# Swapping side chains on a minibinder against FlbT

The starting design is a 65-residue minibinder that lays two helices against the flagellar biosynthesis repressor FlbT from Hyphomicrobiales. All structures and effects on binding described here come from calculation, not experiment.

Target sequence: MIISLKPKSKFYLNGAVVQVDRKVNVQLLNDAVFLLDIHVMQEADARTPLRQLYFVLQAALMDPKSAPAVHGLLASMLPALNSSFENAEVLAGLQVVAKQIGSERYFDAMKTIRGLFPIEDDILRPKSTESAEPIVTVSAA

Starting design: QRERERRERKEREFREAVELMKELLKIASRRQPWFGDERDPDEVEDRFLAFFKEWFPGDKKYFRR

On the binder's first helix, L20, M21, L24 and L25 cover a largely nonpolar patch that includes target F55, V56 and L73. Its second helix sets F48, F51, F52, W55 and F56 against a surface around target P49, Q52, M77 and A80. A loop links the helices, and a tail follows.

Each trial alters the working design, the best so far. Residues belong to the binder unless marked as the target's.

## Trial 1: L20F, E45L, F51Y, R64Q

Problem: L20 rests on target A69, G72 and L73, and F51 on target R47, T48, P49 and Q52. E45 grazes target E43, and R64 target E86. What follows from enlarging the first two and neutralizing the others?

Solution: Predicted binding is sharply reduced, and no reliable pose emerges. Phenylalanine may crowd the target helix at position 20, but any of the swaps could be responsible.

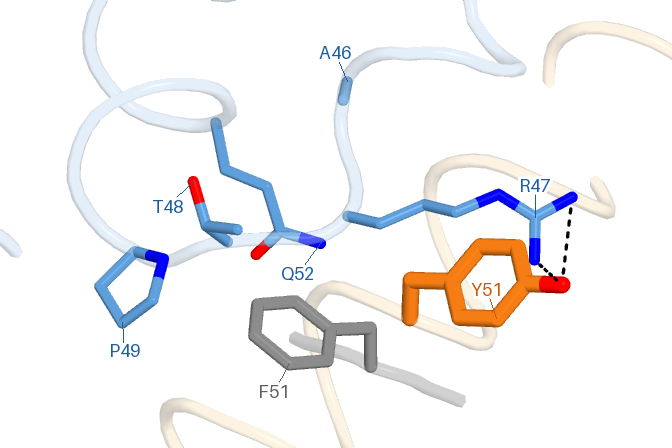
F51Y near target R47, P49 and Q52, with the old side chain gray, the new one orange and target residues blue. Here and below, any dashes link polar atoms that lie close in one sampled model; the discussion ignores those that don't recur across predictions.

## Trial 2: W34A, F52L

Problem: W34 lies against target V17, and F52 against target M77. How do smaller, aliphatic side chains fare?

Solution: The variant is predicted to bind far more weakly and cannot be placed with confidence. Both swaps remove nonpolar surface, a plausible shared cause.

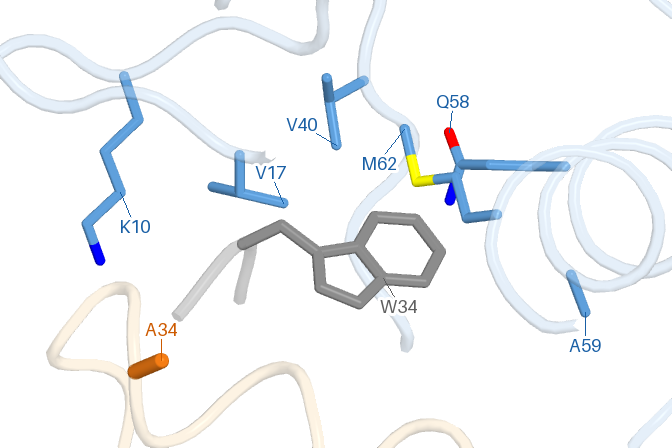
W34A, laid onto the earlier design's pose, near target K10, V17 and M62.

## Trial 3: F56Y, D59F

Problem: F56 covers target S76, M77 and A80, while D59 only brushes target S84. What do an added hydroxyl and a new ring do?

Solution: They bring a large predicted loss and an uncertain pose. Burying a hydroxyl without a partner can be costly, though D59F may matter as much.

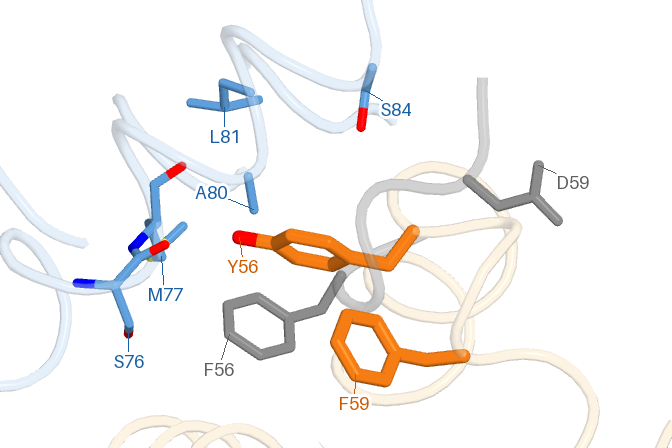
F56Y and D59F, laid onto the earlier design's pose, near target S76, M77, A80 and S84.

## Trial 4: A17Y, L25I, P33L, G58Y

Problem: L25 contacts target E43 and F55. The others make glancing contact: A17 with target L73 and S76, P33 with target K10, and G58 with target A80, S83 and S84. What does this bulkier set do?

Solution: It is expected to hurt badly, and no dependable pose is found. The tyrosines may lack room, or replacing proline and glycine may reshape the loops.

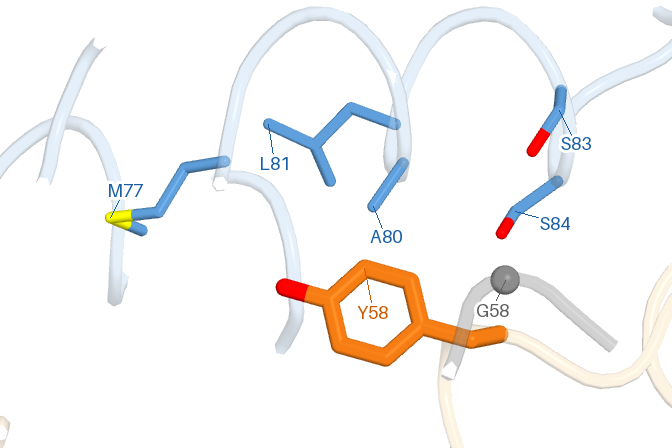
G58Y near target A80, S83 and S84.

## Trial 5: A17P, E45F

Problem: A17 sits at the edge of target L73 and S76, and E45 skims target E43. How do proline and phenylalanine serve here?

Solution: By the model, the variant is much less likely to bind, and its placement is unresolved. Proline lacks the backbone NH that a helix needs, so it may distort the first helix, though E45F could contribute.

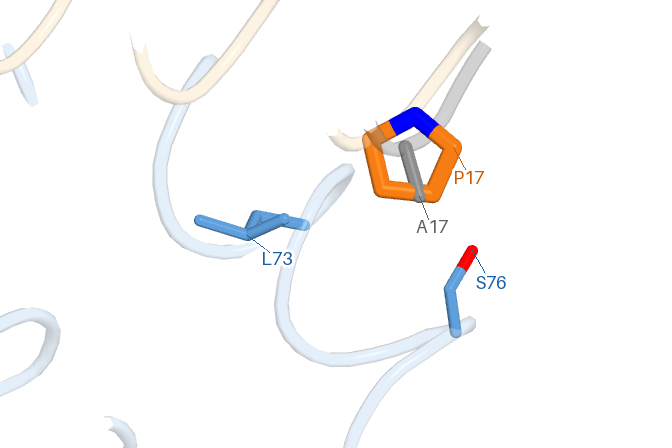
A17P near target L73 and S76.

## Trial 6: A28M, F51N

Problem: A28 touches target F55, and F51 spans target R47, T48, P49 and Q52. What if one grows while the other turns small and polar?

Solution: Predicted binding is essentially unchanged, so the starting design stays. M28 reaches beyond target F55 to A59 and M62, while N51 keeps only target R47. Elsewhere, L24 picks up target A69 and R65 hydrogen-bonds to the backbone of target D122. Gains and losses may cancel.

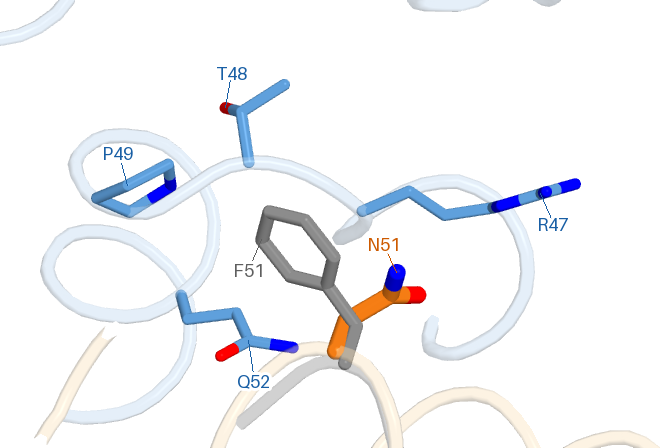
F51N near target R47, T48, P49 and Q52.

## Trial 7: F35V, D59N

Problem: F35 lightly touches target K10 and Q42, and D59 target S84. What comes of trimming the ring and removing the charge?

Solution: A steep predicted loss follows, with no trustworthy pose. Such faint contacts do not explain it, although either residue might support the binder's own shape.

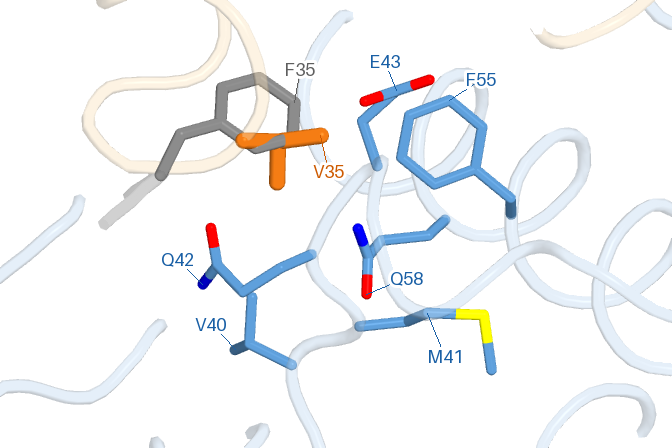
F35V near target V40, Q42 and F55.

## Trial 8: L25Y, P33D, F35Y, F52Y

Problem: L25 meets target E43 and F55, and F52 meets target M77. P33 and F35 graze target K10, with F35 also near target Q42. How does a more polar set fare?

Solution: The model finds no convincing pose, and predicted binding is greatly reduced. Polar groups may be poorly accommodated at the nonpolar contacts, but no single swap can be blamed.

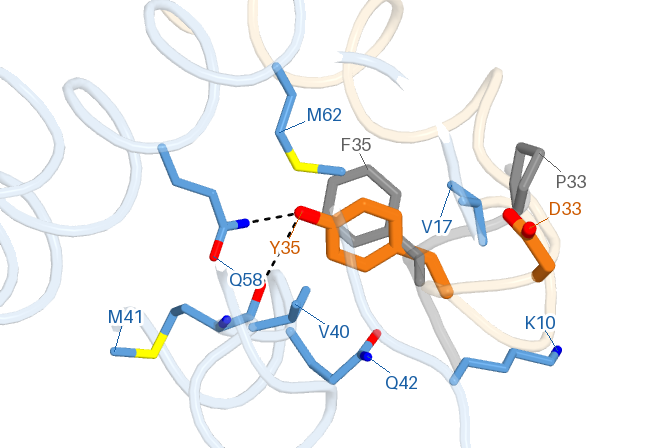
F35Y and P33D near target K10, V17, Q42 and M62.

## Trial 9: E45D, F63L

Problem: E45 lies just within reach of target E43, while F63 nestles among target P49, S84, F85 and L124. What happens when both shrink?

Solution: There is no clear predicted change, and neither swap is kept. D45 sits near the like charge of target E43, and L63 contacts target F85 and E86. The tail seems able to settle in more than one way.

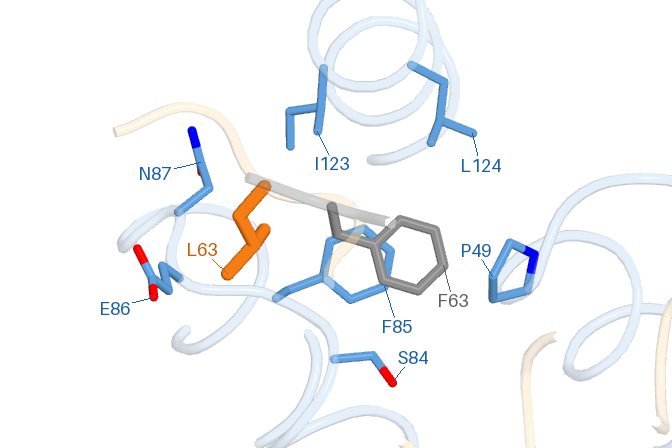
F63L near target P49, F85, E86 and L124.

## Trial 10: Q32Y, R47A

Problem: Q32 has no lasting target contact, and binder R47 lies near the like charge of target R47. What do tyrosine and alanine change?

Solution: The pair is expected to hurt severely, leaving the pose in doubt. The contacts offer no explanation, since removing a repulsion should ordinarily help.

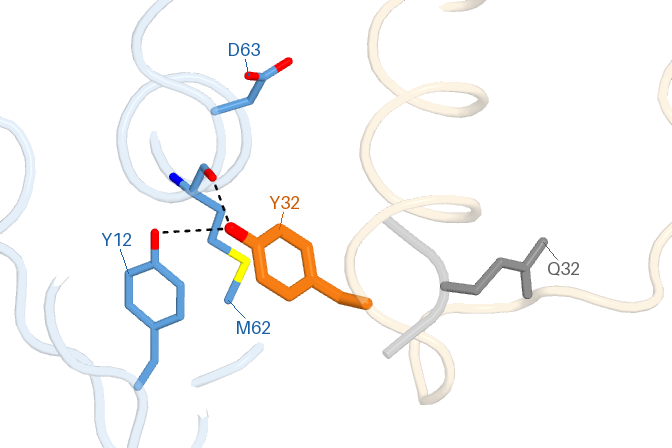
Q32Y near target Y12, M62 and D63.

## Trial 11: E23S, L24Y, A28R, F35Y

Problem: L24 sits on target V56, A59 and L73, and A28 on target F55. E23 skims target A69, and F35 target K10 and Q42. What is the effect of these polar replacements?

Solution: Binding is predicted to be far weaker, with no settled pose. Tyrosine at 24 and arginine at 28 would push polar groups into a greasy patch, a possible cause among several.

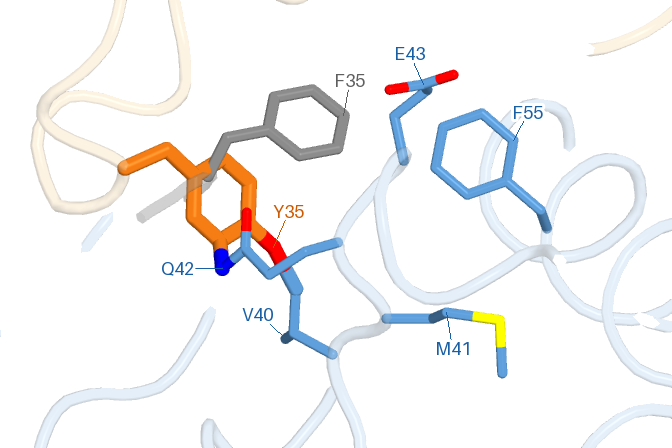
F35Y near target V40, Q42 and F55.

## Trial 12: E38A, F56M

Problem: E38 makes no regular target contact, while F56 lies across target S76, M77 and A80. How do alanine and methionine compare?

Solution: The result is a heavy predicted loss and no credible pose. Together with trial 3, this hints that position 56 prefers a plain aromatic ring, though neither trial changes it alone.

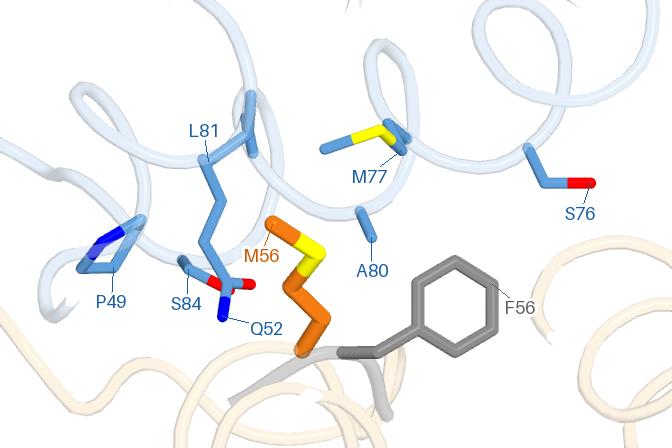
F56M near target S76, M77 and A80.

## Trial 13: I27R, S29R, G36N, V44A

Problem: I27 leans on target D63, K65 and S66, and V44 on target E43 and A44. S29 has no stable target contact, and G36 brushes target Q42. What do these swaps, including two arginines, do?

Solution: The variant is predicted to bind more tightly and becomes the working design, with all four swaps carried forward. R27 forms a salt bridge with target D63 and a hydrogen bond to target S66, while still touching target K65. R29 just reaches target E43, N36 still brushes target Q42, and binder A44 keeps contact with target A44.

Elsewhere, L24 gains target V70 and Q32 hydrogen-bonds to the backbone of target M62. Arginine plausibly suits this polar rim better than isoleucine, but the credit belongs to the group.

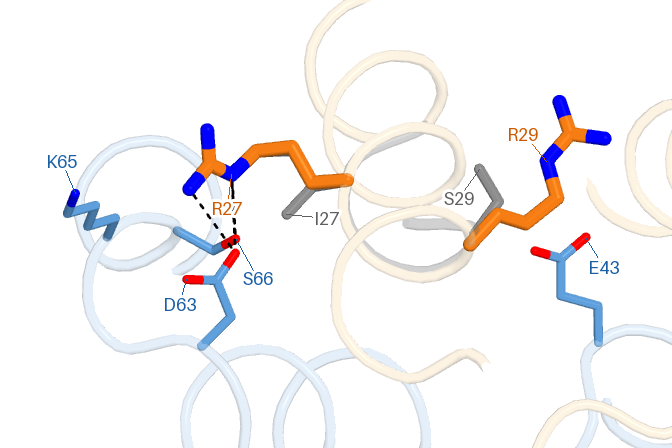
I27R and S29R near target E43, D63, K65 and S66.

## Trial 14: D37S, F51L

Problem: D37 makes a backbone hydrogen bond with target Q42, and F51 now rests on target R47, T48 and P49. How do serine and leucine perform?

Solution: Predicted binding holds about level, so the working design stands. S37 preserves the backbone bond, L51 trades target P49 for Q52, and R64 loses its salt bridge to target E86. As in trial 6, the ring at 51 appears dispensable.

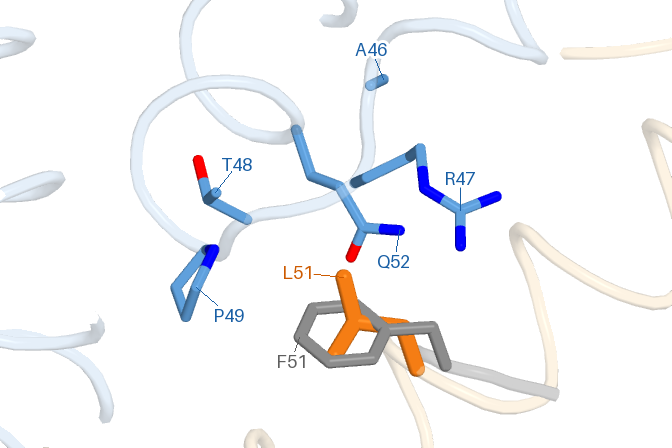
F51L near target R47, T48, P49 and Q52.

## Trial 15: A44R, F48R

Problem: Binder A44 touches target A44. F48 fits among target E43, A46, Q52 and F55, with a backbone hydrogen bond to target Q52. What does arginine do at both sites?

Solution: Predicted binding is strongly reduced. R44 makes no consistent contact. R48 keeps the bond to target Q52 and adds one to the backbone of target E43, but leaves target F55 and approaches the positive target R47. M21 also loses target V56, and Q32 its hydrogen bond. Lost ring packing and charge repulsion probably outweigh the new bond.

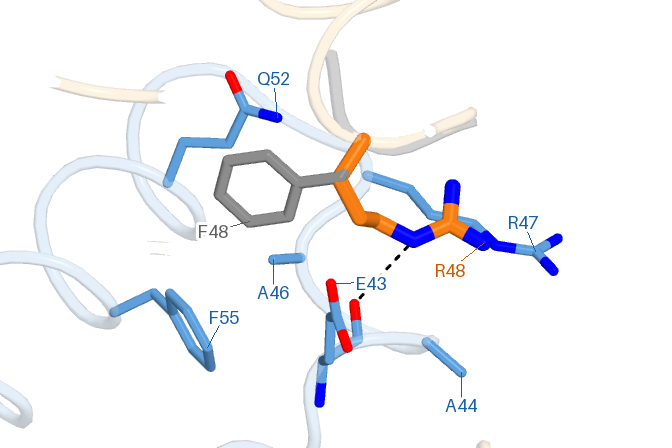
F48R near target E43, R47, Q52 and F55.

## Trial 16: E23G, F52D, F56M, Y62W

Problem: F52 contacts target M77, and F56 lies beside it. E23 grazes target A69, while Y62 has no persistent target contact. What happens when all are replaced?

Solution: This variant is far less likely to bind, by the model, and has no reliable placement. Aspartate would put a charge against the nonpolar target M77, glycine tends to loosen helices, and F56M was part of an earlier loss.

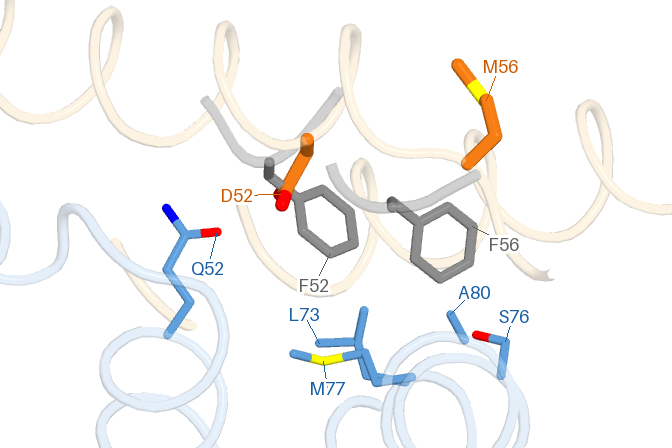
F56M and F52D, laid onto the earlier design's pose, near target S76, M77 and A80.

## Trial 17: L24A, F35M

Problem: L24 contacts target V56, A59 and V70. In the working design, F35 tucks among target K10, F11, Y12, V17, D37, V40 and M62, with a backbone hydrogen bond to target Q42. How do alanine and methionine fare?

Solution: A large predicted loss results, and the pose becomes uncertain. Alanine may leave a cavity, and methionine may fill the pocket less well than a flat ring.

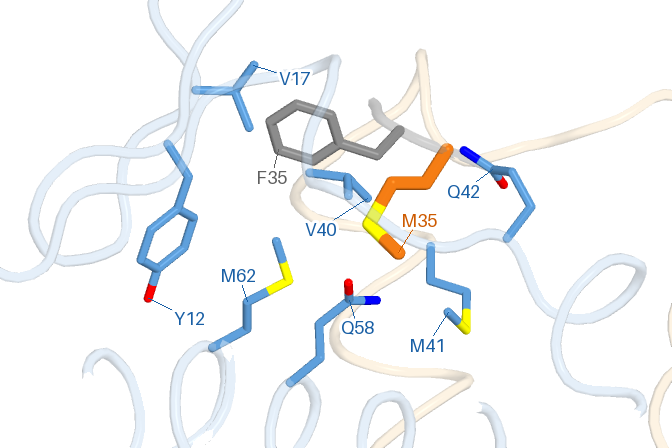
F35M near target Y12, V17, V40 and M62.

## Trial 18: Q32L, F52L

Problem: Q32 touches target M62 and hydrogen-bonds to its backbone, while F52 lies on target M77. What does leucine offer at each?

Solution: The variant is predicted to bind more weakly. L32 still touches target M62 but loses the hydrogen bond. L52 leaves target M77 and only grazes target Q52, and R65 loses target I123. Leucine seems to replace neither the amide's bonding nor the ring's reach.

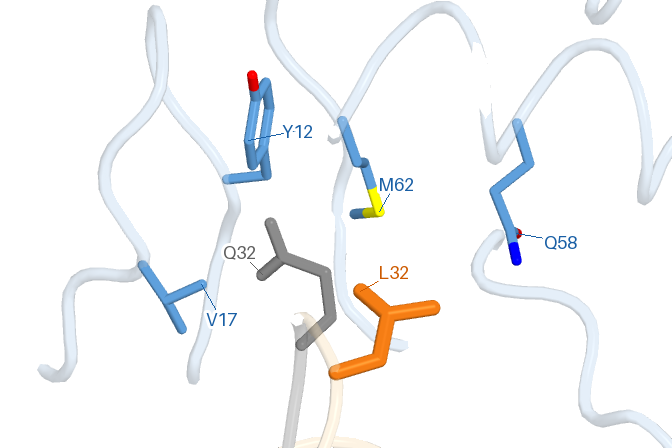
Q32L near target Y12, Q58 and M62.

## Trial 19: A17V, E38D

Problem: A17 makes marginal contact with target L73 and S76, and E38 now hydrogen-bonds to the backbone of target E43. What if the first grows and the second shortens?

Solution: Predicted binding is improved, and both swaps join the working design. Binder V17 settles against target S76, while D38 has no lasting target contact. Binder A44 gains target E43, although E45 now lies near that like charge. Valine may fill a small gap without tyrosine's bulk or proline's backbone strain, but its effect is not separated from E38D.

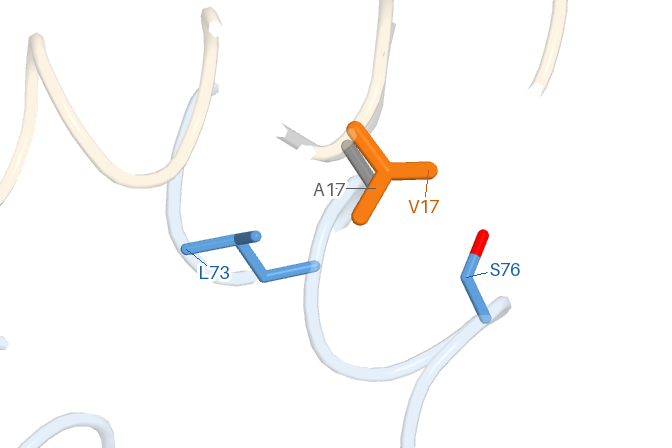
A17V near target L73 and S76.

## The resulting design

The best design overall comes from trial 19 and carries A17V, I27R, S29R, G36N, E38D and V44A. It is predicted to bind more tightly than the start, with a confidently modelled interface.

Final sequence: QRERERRERKEREFREVVELMKELLKRARRRQPWFNDDRDPDEAEDRFLAFFKEWFPGDKKYFRR

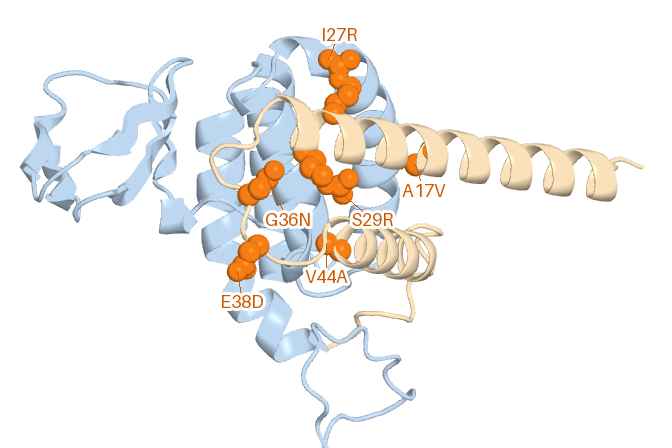
The final complex, with the target pale blue, the binder pale orange and side chains that differ from the start as orange spheres.

## What FlbT wants from a binder

The predictions favor a nonpolar center, though grouped swaps leave individual preferences tentative. L20, M21, L24 and L25 supply aliphatic packing around target F55, V56 and L73, with valine at 17 beside target S76. F48, F52, W55 and F56 supply rings along target F55, P49, M77 and A80, and W55 hydrogen-bonds to target Q52. In the loop, W34 and F35 cover the region around target V17. Positions 51 and 63 seem more forgiving.

At the rim, the predictions favor matched polar groups. In the final model, R27 and R31 pair with target D63, R29 with target E43, R39 with target D45, R64 with target E86 and R65 with target D122. Q32 bonds to the backbone of target M62.

They argue against charges at 48 or 52, shrinking or enlarging L24, proline in the first helix, and replacing phenylalanine at 35, 52 or 56, even with tyrosine.